Reading changes to a minibinder for mannose-6-phosphate isomerase

The binder covers a patch of bacterial mannose-6-phosphate isomerase made up of acidic loops, the strands beside them and a short, charged helix. It is a 69-residue minibinder that meets this surface with its second and third helices.

Target sequence: MSDDYTTGKDRGKQPFVVNIEDASVENSHYRRTLWTGEHLQLTVMSIDVGDDVGLEVHPDNDQFLRVEQGAGRTEMGPAEDDLNFVREVKDDDVIMVPAGTWHNVVNTGDTPLKLYALYGPPDHEPGTVHPAHKDAEKDPNED

Starting binder sequence: MSIREEIARLMRELREAIERGDFVRAYRLVRRLSKLIARIDDEEAYEELKEVGRELFARYGEYLARRLQ

Folding the sequences together gives this model.
């Protein structure tokens, strides 16, 4: 049985066990952190049909994402206008994003795209909850 | 001009950019629209942006696939 991963509670810096498929698929928020440690941060995301993670670059973080449900496309490259690595992704696929790489993940399916991600080192404020993409846009702690 | 009027104008520009295949500009317009819509919490505009985004992502995906072959 998983430890409590309900809304708004980051379990970081404590031992923690969760079924990541359950946490990812049951999550309805665009983004929320589950566990933030010194070196790793675990988040879950739900991306609406017609929406995306957002084209961005993290100069100091590697990022791992794994698709738990749905269909998408990842787009990566050295510049905002030079996305030269493009792949379709589906259930159980892993997306690895090196630090300093422009990247996006778009929902190309007809259902919500369910993901979990690891950042090394942490990227988001521990306990962050963004119910929708627009809430991430409003968050002063997000670049 | 009001923020709603600006959103409407940018939405028209976004649709035009998609139609003519100016996908870099279209991507920038989506990002700008997302921020403006969030400022006024306009659910109807948010839903419209997602619908237009679906078309953009499909068209841009096709474009990128052709360029990288």
């Amino acid at each position: 049985m998983s430890d409590d991963y309900t809304t708004g509670k980051d379990r970081g810096k404590q031992p923690f066990v969760v079924n990541i498929e359950d946490a990812s698929v049951e999550n309805s928020h665009y983004r929320r952190t589950l566990w933030t440690g010194e070196h790793l941060q675990l988040t879950v995301m739900s991306i609406d049909v017609g929406d995306d993670v957002g084209l961005e670059v993290h100069p100091d973080n590697d990022q791992f994402l794994r698709v738990e449900q749905g269909a998408g496309r990842t787009e990566m490259g050295p510049a905002e206008d030079d996305l030269n690595f493009v792949r379709e992704v589906k259930d159980d696929d892993v997306i690895m994003v090196p630090a300093g790489t422009w990247h996006n993940v778009v929902n190309t399916g007809d259902t919500p795209l369910k993901l979990y991600a690891l950042y090394g080192p942490p990227d988001h404020e521990p306990g962050t909850v963004h119910p929708a993409h627009k809430d991430a846009e409003k968050d002063p702690n997000e670049d | 001009m009001s923020i709603r009027e600006e959103i409407a104008r940018l939405m028209r520009e976004l649709r035009e950019a998609i139609e003519r295949g100016d996908f870099v500009r279209a991507y920038r317009l989506v990002r700008r629209l997302s921020k403006l819509i969030a400022r006024i919490d306009d659910e109807e505009a948010y839903e419209e942006l997602k619908e237009v985004g679906r078309e953009l992502f499909a068209r841009y995906g096709e474009y990128l696939a052709r360029r990288l072959q």

All structures and binding effects described here come from computation, and none has been measured. Each design alters the baseline, meaning the best binder up to that point, and is compared with it.

What is the predicted impact of G53K on binding strength? It increases. The binder's G53, in helix 3, only grazes the target's G50, whereas lysine forms salt bridges with the target's D51 and D52. Placing a positive charge against this acidic loop probably outweighs the loss of contact between binder F57 and target G50. G53K joins the baseline.

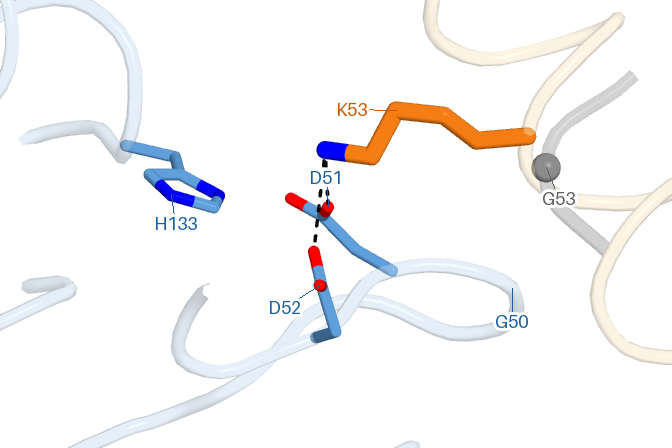
G53K beside target G50, D51, D52 and H133, with the old side chain gray, the new one orange and target residues blue. Each close-up shows one of several predicted models, with close polar atoms joined by dashes; only those that persist from model to model count as bonds in the text.

What does D41Y/F57Y do to the modelled interaction? It loosens it greatly, and the baseline stays. The binder's loop residue D41 trades its salt bridge with target K138 for simple packing. At binder position 57, tyrosine gains a hydrogen bond to target D52 but loses phenylalanine's contact with D51. The lost charge pair or the cost of burying a hydroxyl could be responsible, but the two changes cannot be separated.

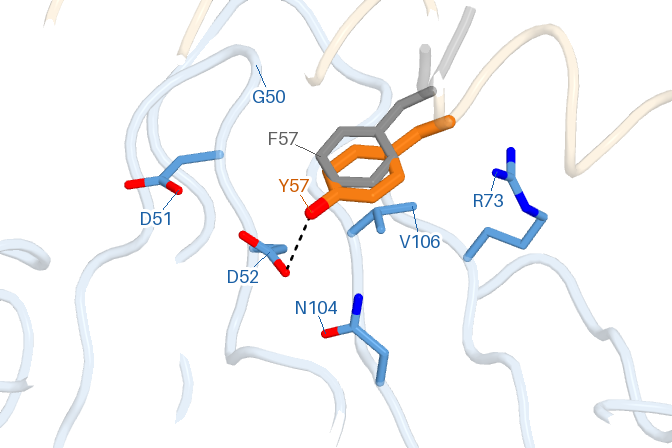
F57Y with target D51, D52, R73 and V106.

Is Y27A expected to improve or spoil binding? It spoils it badly and is dropped. The binder's Y27, in helix 2, rests against target L55 and hydrogen-bonds to E75 and N104. Alanine scarcely reaches L55 and has no hydroxyl, so tyrosine's combination of a broad ring and a polar tip appears important here.

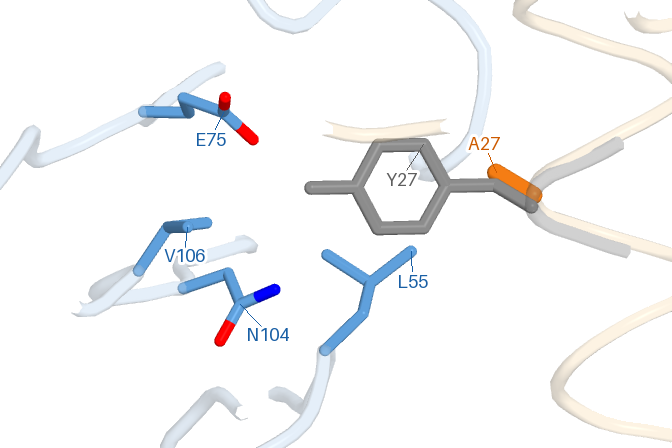
Y27A with target L55, E75, N104 and V106.

For predicted binding, is F57W/L68F an upgrade or a downgrade? Neither; it is a sideways move, and the baseline stands. The binder's W57 keeps the contacts with target D52, R73 and V106, exchanging packing against D51 for a hydrogen bond to the G50 backbone. Binder position 68 shifts from target V86 to N84, and binder Y27 picks up target L83. The larger rings seem to be accommodated without net benefit.

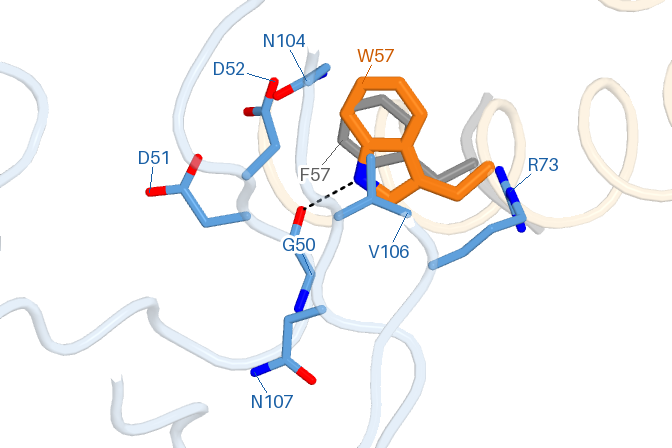
F57W with target G50, D52, R73 and V106.

Does K35Y/A38V leave the computed affinity intact? No, affinity drops, and neither change is kept. In the binder's helix 2, K35 forms a salt bridge with target E137, while tyrosine finds no lasting partner. Valine at 38 touches target K134 and K138, where alanine touches E137 and K138. Binder S34 gains a hydrogen bond to E137, but binder D41 loses its salt bridge to K138. Lost charge pairs and a bulkier residue 38 are both plausible causes.

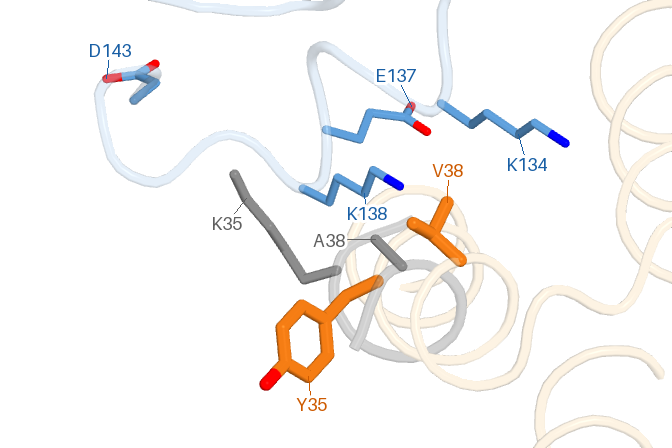
K35Y/A38V with target K134, E137 and K138.

How does G61Y look for predicted binding? Very poor, so glycine stays. The binder's G61, in helix 3, just brushes target R73. Tyrosine lies against target R73 and V86 and hydrogen-bonds to E88, while binder Y60 gains contact with target L83. These additions do not explain the decline, though a large ring may disturb how the helix sits.

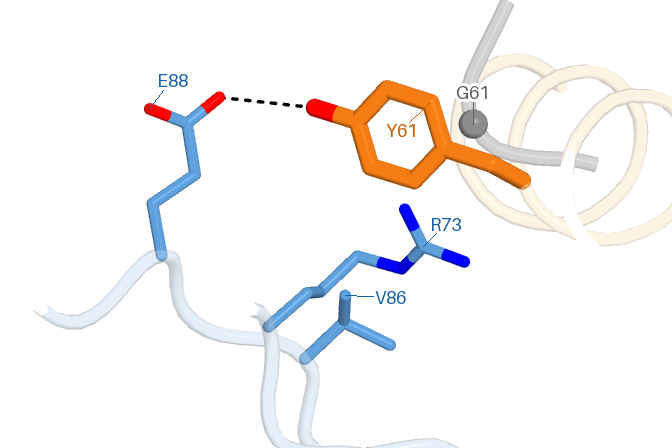
G61Y with target R73, V86 and E88.

How does K53M affect computed binding strength? It falls sharply, and lysine is retained. Methionine is similarly long but uncharged, and it only skims target G50, D51 and D52, with the salt bridges gone. New contacts from binder F57 and Y60 do not compensate. This suggests that charge, more than length, is what lysine contributes.

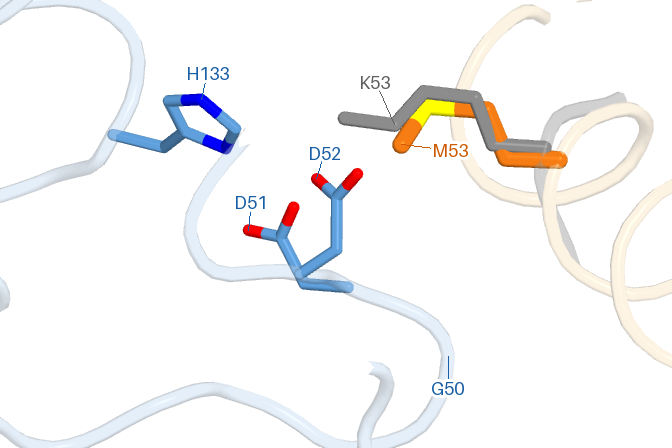
K53M with target G50, D51, D52 and H133.

What does V24H do to the predicted interaction? Nothing notable; the interaction holds, and the baseline is unchanged. The binder's V24, in helix 2, touches target D81, and histidine touches E80 as well. Neither forms a hydrogen bond or salt bridge there, which may be why the extra reach brings little.

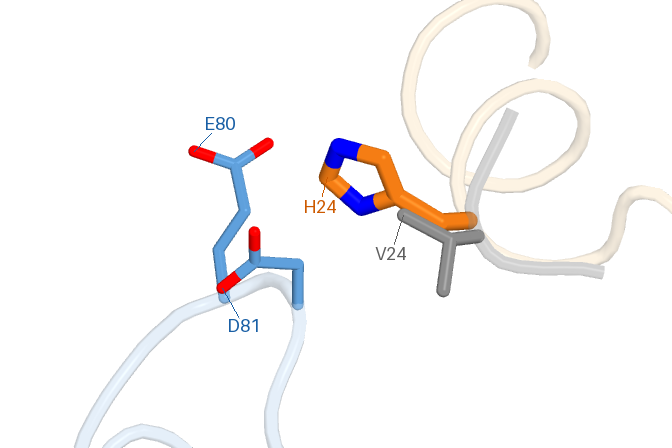
V24H with target E80 and D81.

Does S34D/E51R tend to improve or spoil modelled binding? It improves it, and both changes enter the baseline. Like serine, the binder's D34 lies against target E137, but it puts a negative charge near that residue and target D52. Binder position 51, in helix 3, has no persistent target contact before or after. Elsewhere, binder Y46 gains packing and a backbone hydrogen bond with target H133, and binder K50 gains contact with target D51. Arginine might help by making the binder more positive near an acidic surface, but neither change can be credited alone.

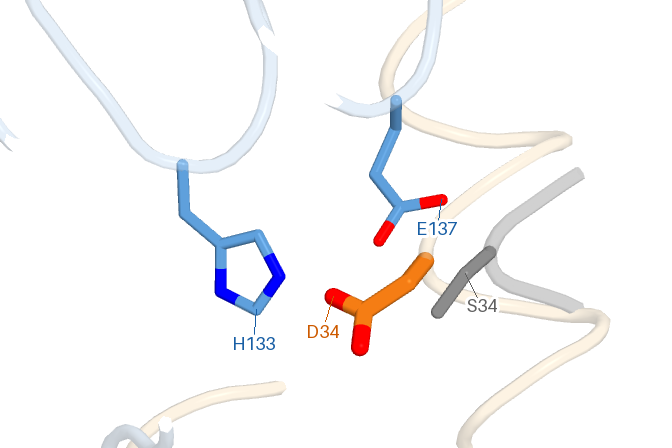
S34D with target H133 and E137.

Is L56F predicted to be an upgrade or a downgrade for binding? A large upgrade, and it is carried forward. Neither leucine nor phenylalanine at this site in the binder's helix 3 makes steady contact with the target. Binder D41 and R54 even lose salt bridges, to target K134 and D110 respectively, so the contacts do not explain the gain. The ring may improve packing within the binder.

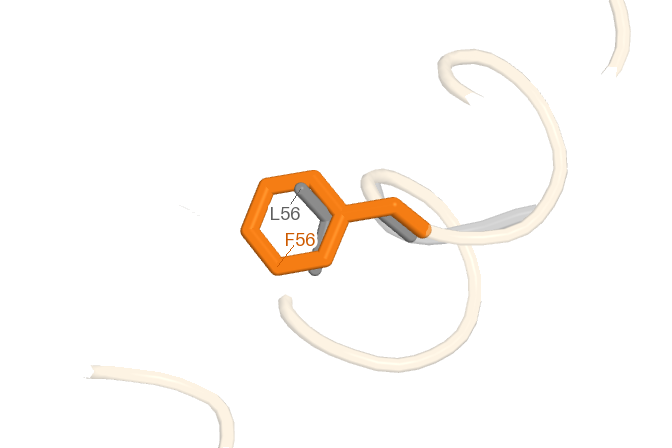
L56F, with no target residue near enough to be drawn.

Does the expected affinity survive A38N? No, it drops steeply, and alanine stays. The binder's A38 sits against K134 and E137 on the target's helix. Asparagine touches K134 and K138 and hydrogen-bonds to the E137 backbone. Despite that bond, the larger side chain may fit poorly where the helices meet.

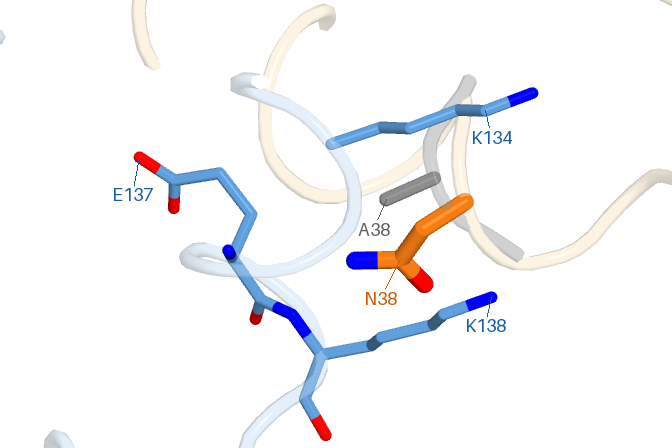
A38N with target K134, E137 and K138.

How does A38M look for computed binding? It deteriorates severely, and the change is discarded. Methionine contacts target E137 and K138 but gives up K134, while binder R54 regains its salt bridge to target D110. Since polar and nonpolar replacements both fare badly, as does the design containing valine, size is the likeliest constraint at position 38.

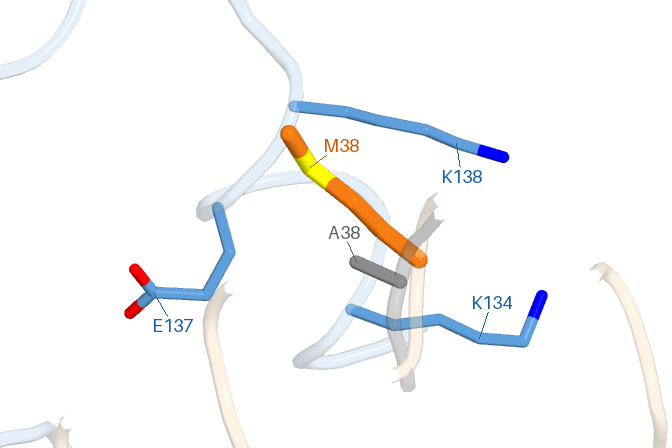
A38M with target K134, E137 and K138.

What impact is Y46H/K53E predicted to have on binding strength? A large decrease, so the baseline remains. In the binder's helix 3, Y46 lies against target A132 and K134 and hydrogen-bonds to the H133 backbone, while K53 pairs with target D51 and D52. The variant cannot be placed reliably on the target, so its contacts are unknown. Glutamate would be expected to repel the aspartates, and histidine may be too short to replace tyrosine, but their shares are unresolved.

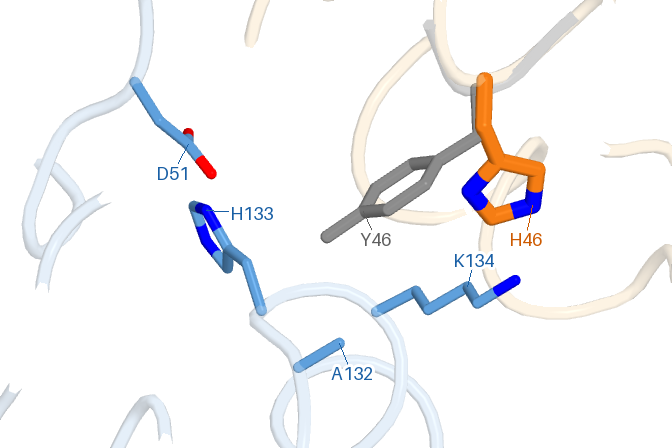
Y46H, laid onto the earlier design's pose, with target D51, A132, H133 and K134.

What does K50E/Y60E do to the computed interaction? It loosens it substantially, and neither change is adopted. The binder's K50 forms a salt bridge with target D48, whereas glutamate faces like charges at D48 and D51. Binder Y60 rests on target E75; glutamate there pairs with target R73 but also sits close to E75's negative charge. Binder Y46 loses its A132 contact and H133 hydrogen bond too. Repulsion probably contributes at one or both changed sites.

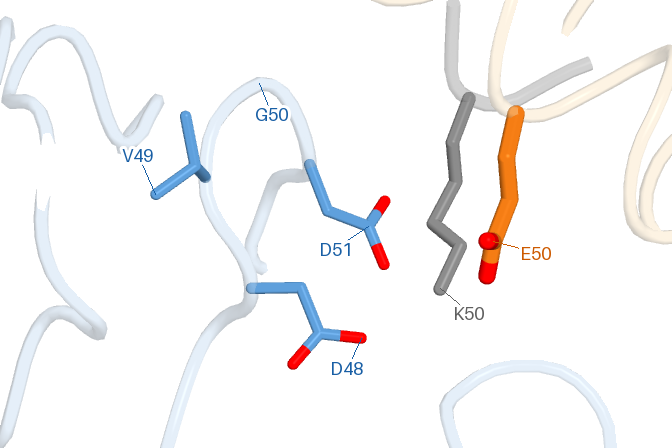
K50E with target D48, V49, G50 and D51.

Would Y27E be expected to improve or spoil binding? It spoils it markedly, and tyrosine is kept. Glutamate still touches target L55 but loses L83 and the hydrogen bonds to E75 and N104, and other contacts shift across the interface. Together with Y27A, this suggests that neither a small side chain nor an acidic one can do tyrosine's job.

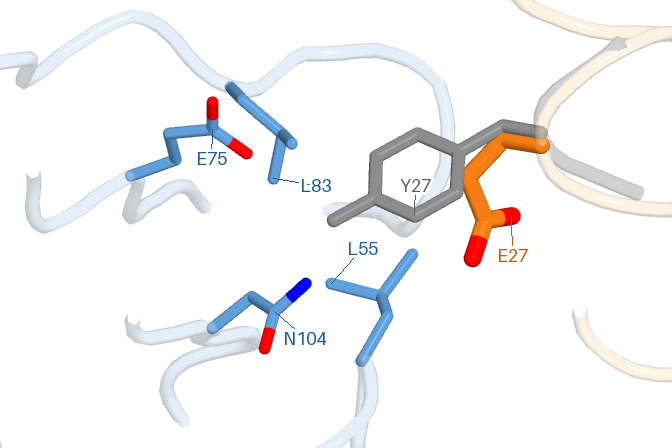
Y27E with target L55, E75, L83 and N104.

For modelled binding, is D34L an upgrade or a downgrade? Neither, so aspartate remains. Leucine removes the binder's negative charge near target D51, D52 and E137 and nestles against H133, K134 and E137. Binder D41 also gains salt bridges to target K134 and K138. These apparent advantages bring no clear gain, which implies that position 34 is tolerant and does not need an acid.

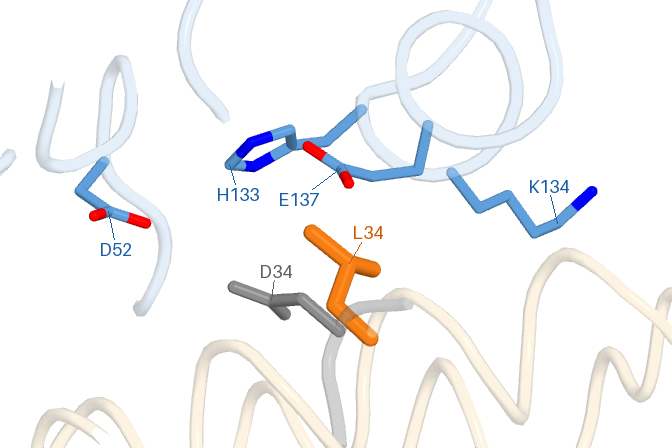
D34L with target D52, H133, K134 and E137.

The best design overall carries S34D/E51R/G53K/L56F. It is predicted to bind far better than the starting binder, and its interface is modelled with confidence.

Final binder sequence: MSIREEIARLMRELREAIERGDFVRAYRLVRRLDKLIARIDDEEAYEELKRVKREFFARYGEYLARRLQ

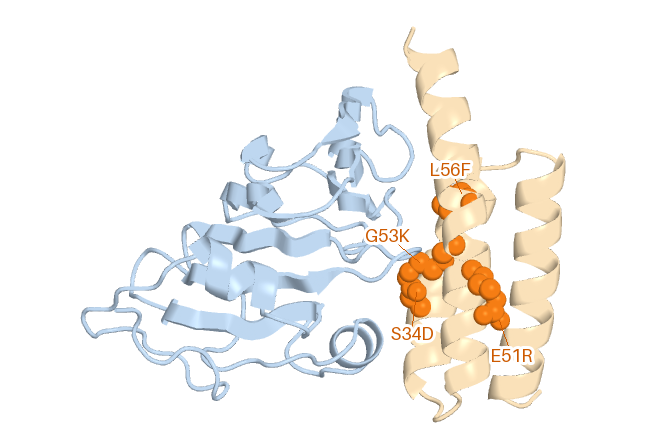
The final complex, with the target pale blue, the binder pale orange and side chains that differ from the start shown as orange spheres.

The predictions favor a binder that offers positive charge to the target's acidic loop: lysine at 53 for D51 and D52, and probably lysine at 50 for D48. They favor tyrosine at 27, reaching target L55, E75 and N104, and small residues at the close approaches, alanine at 38 and glycine at 61. Binder K35, Y46, F57 and Y60 also appear worth keeping, although they are altered only in pairs and tryptophan seems acceptable at 57. Away from direct contact, phenylalanine is favored at 56, and arginine at 51 may help. Positions 24 and 34, and perhaps 68, allow some freedom.

The predictions argue against neutral or acidic residues at binder position 53, acids at 50 and 60 together, giving up the ring at 27, and added bulk at 38 or 61, even when that bulk brings a new hydrogen bond.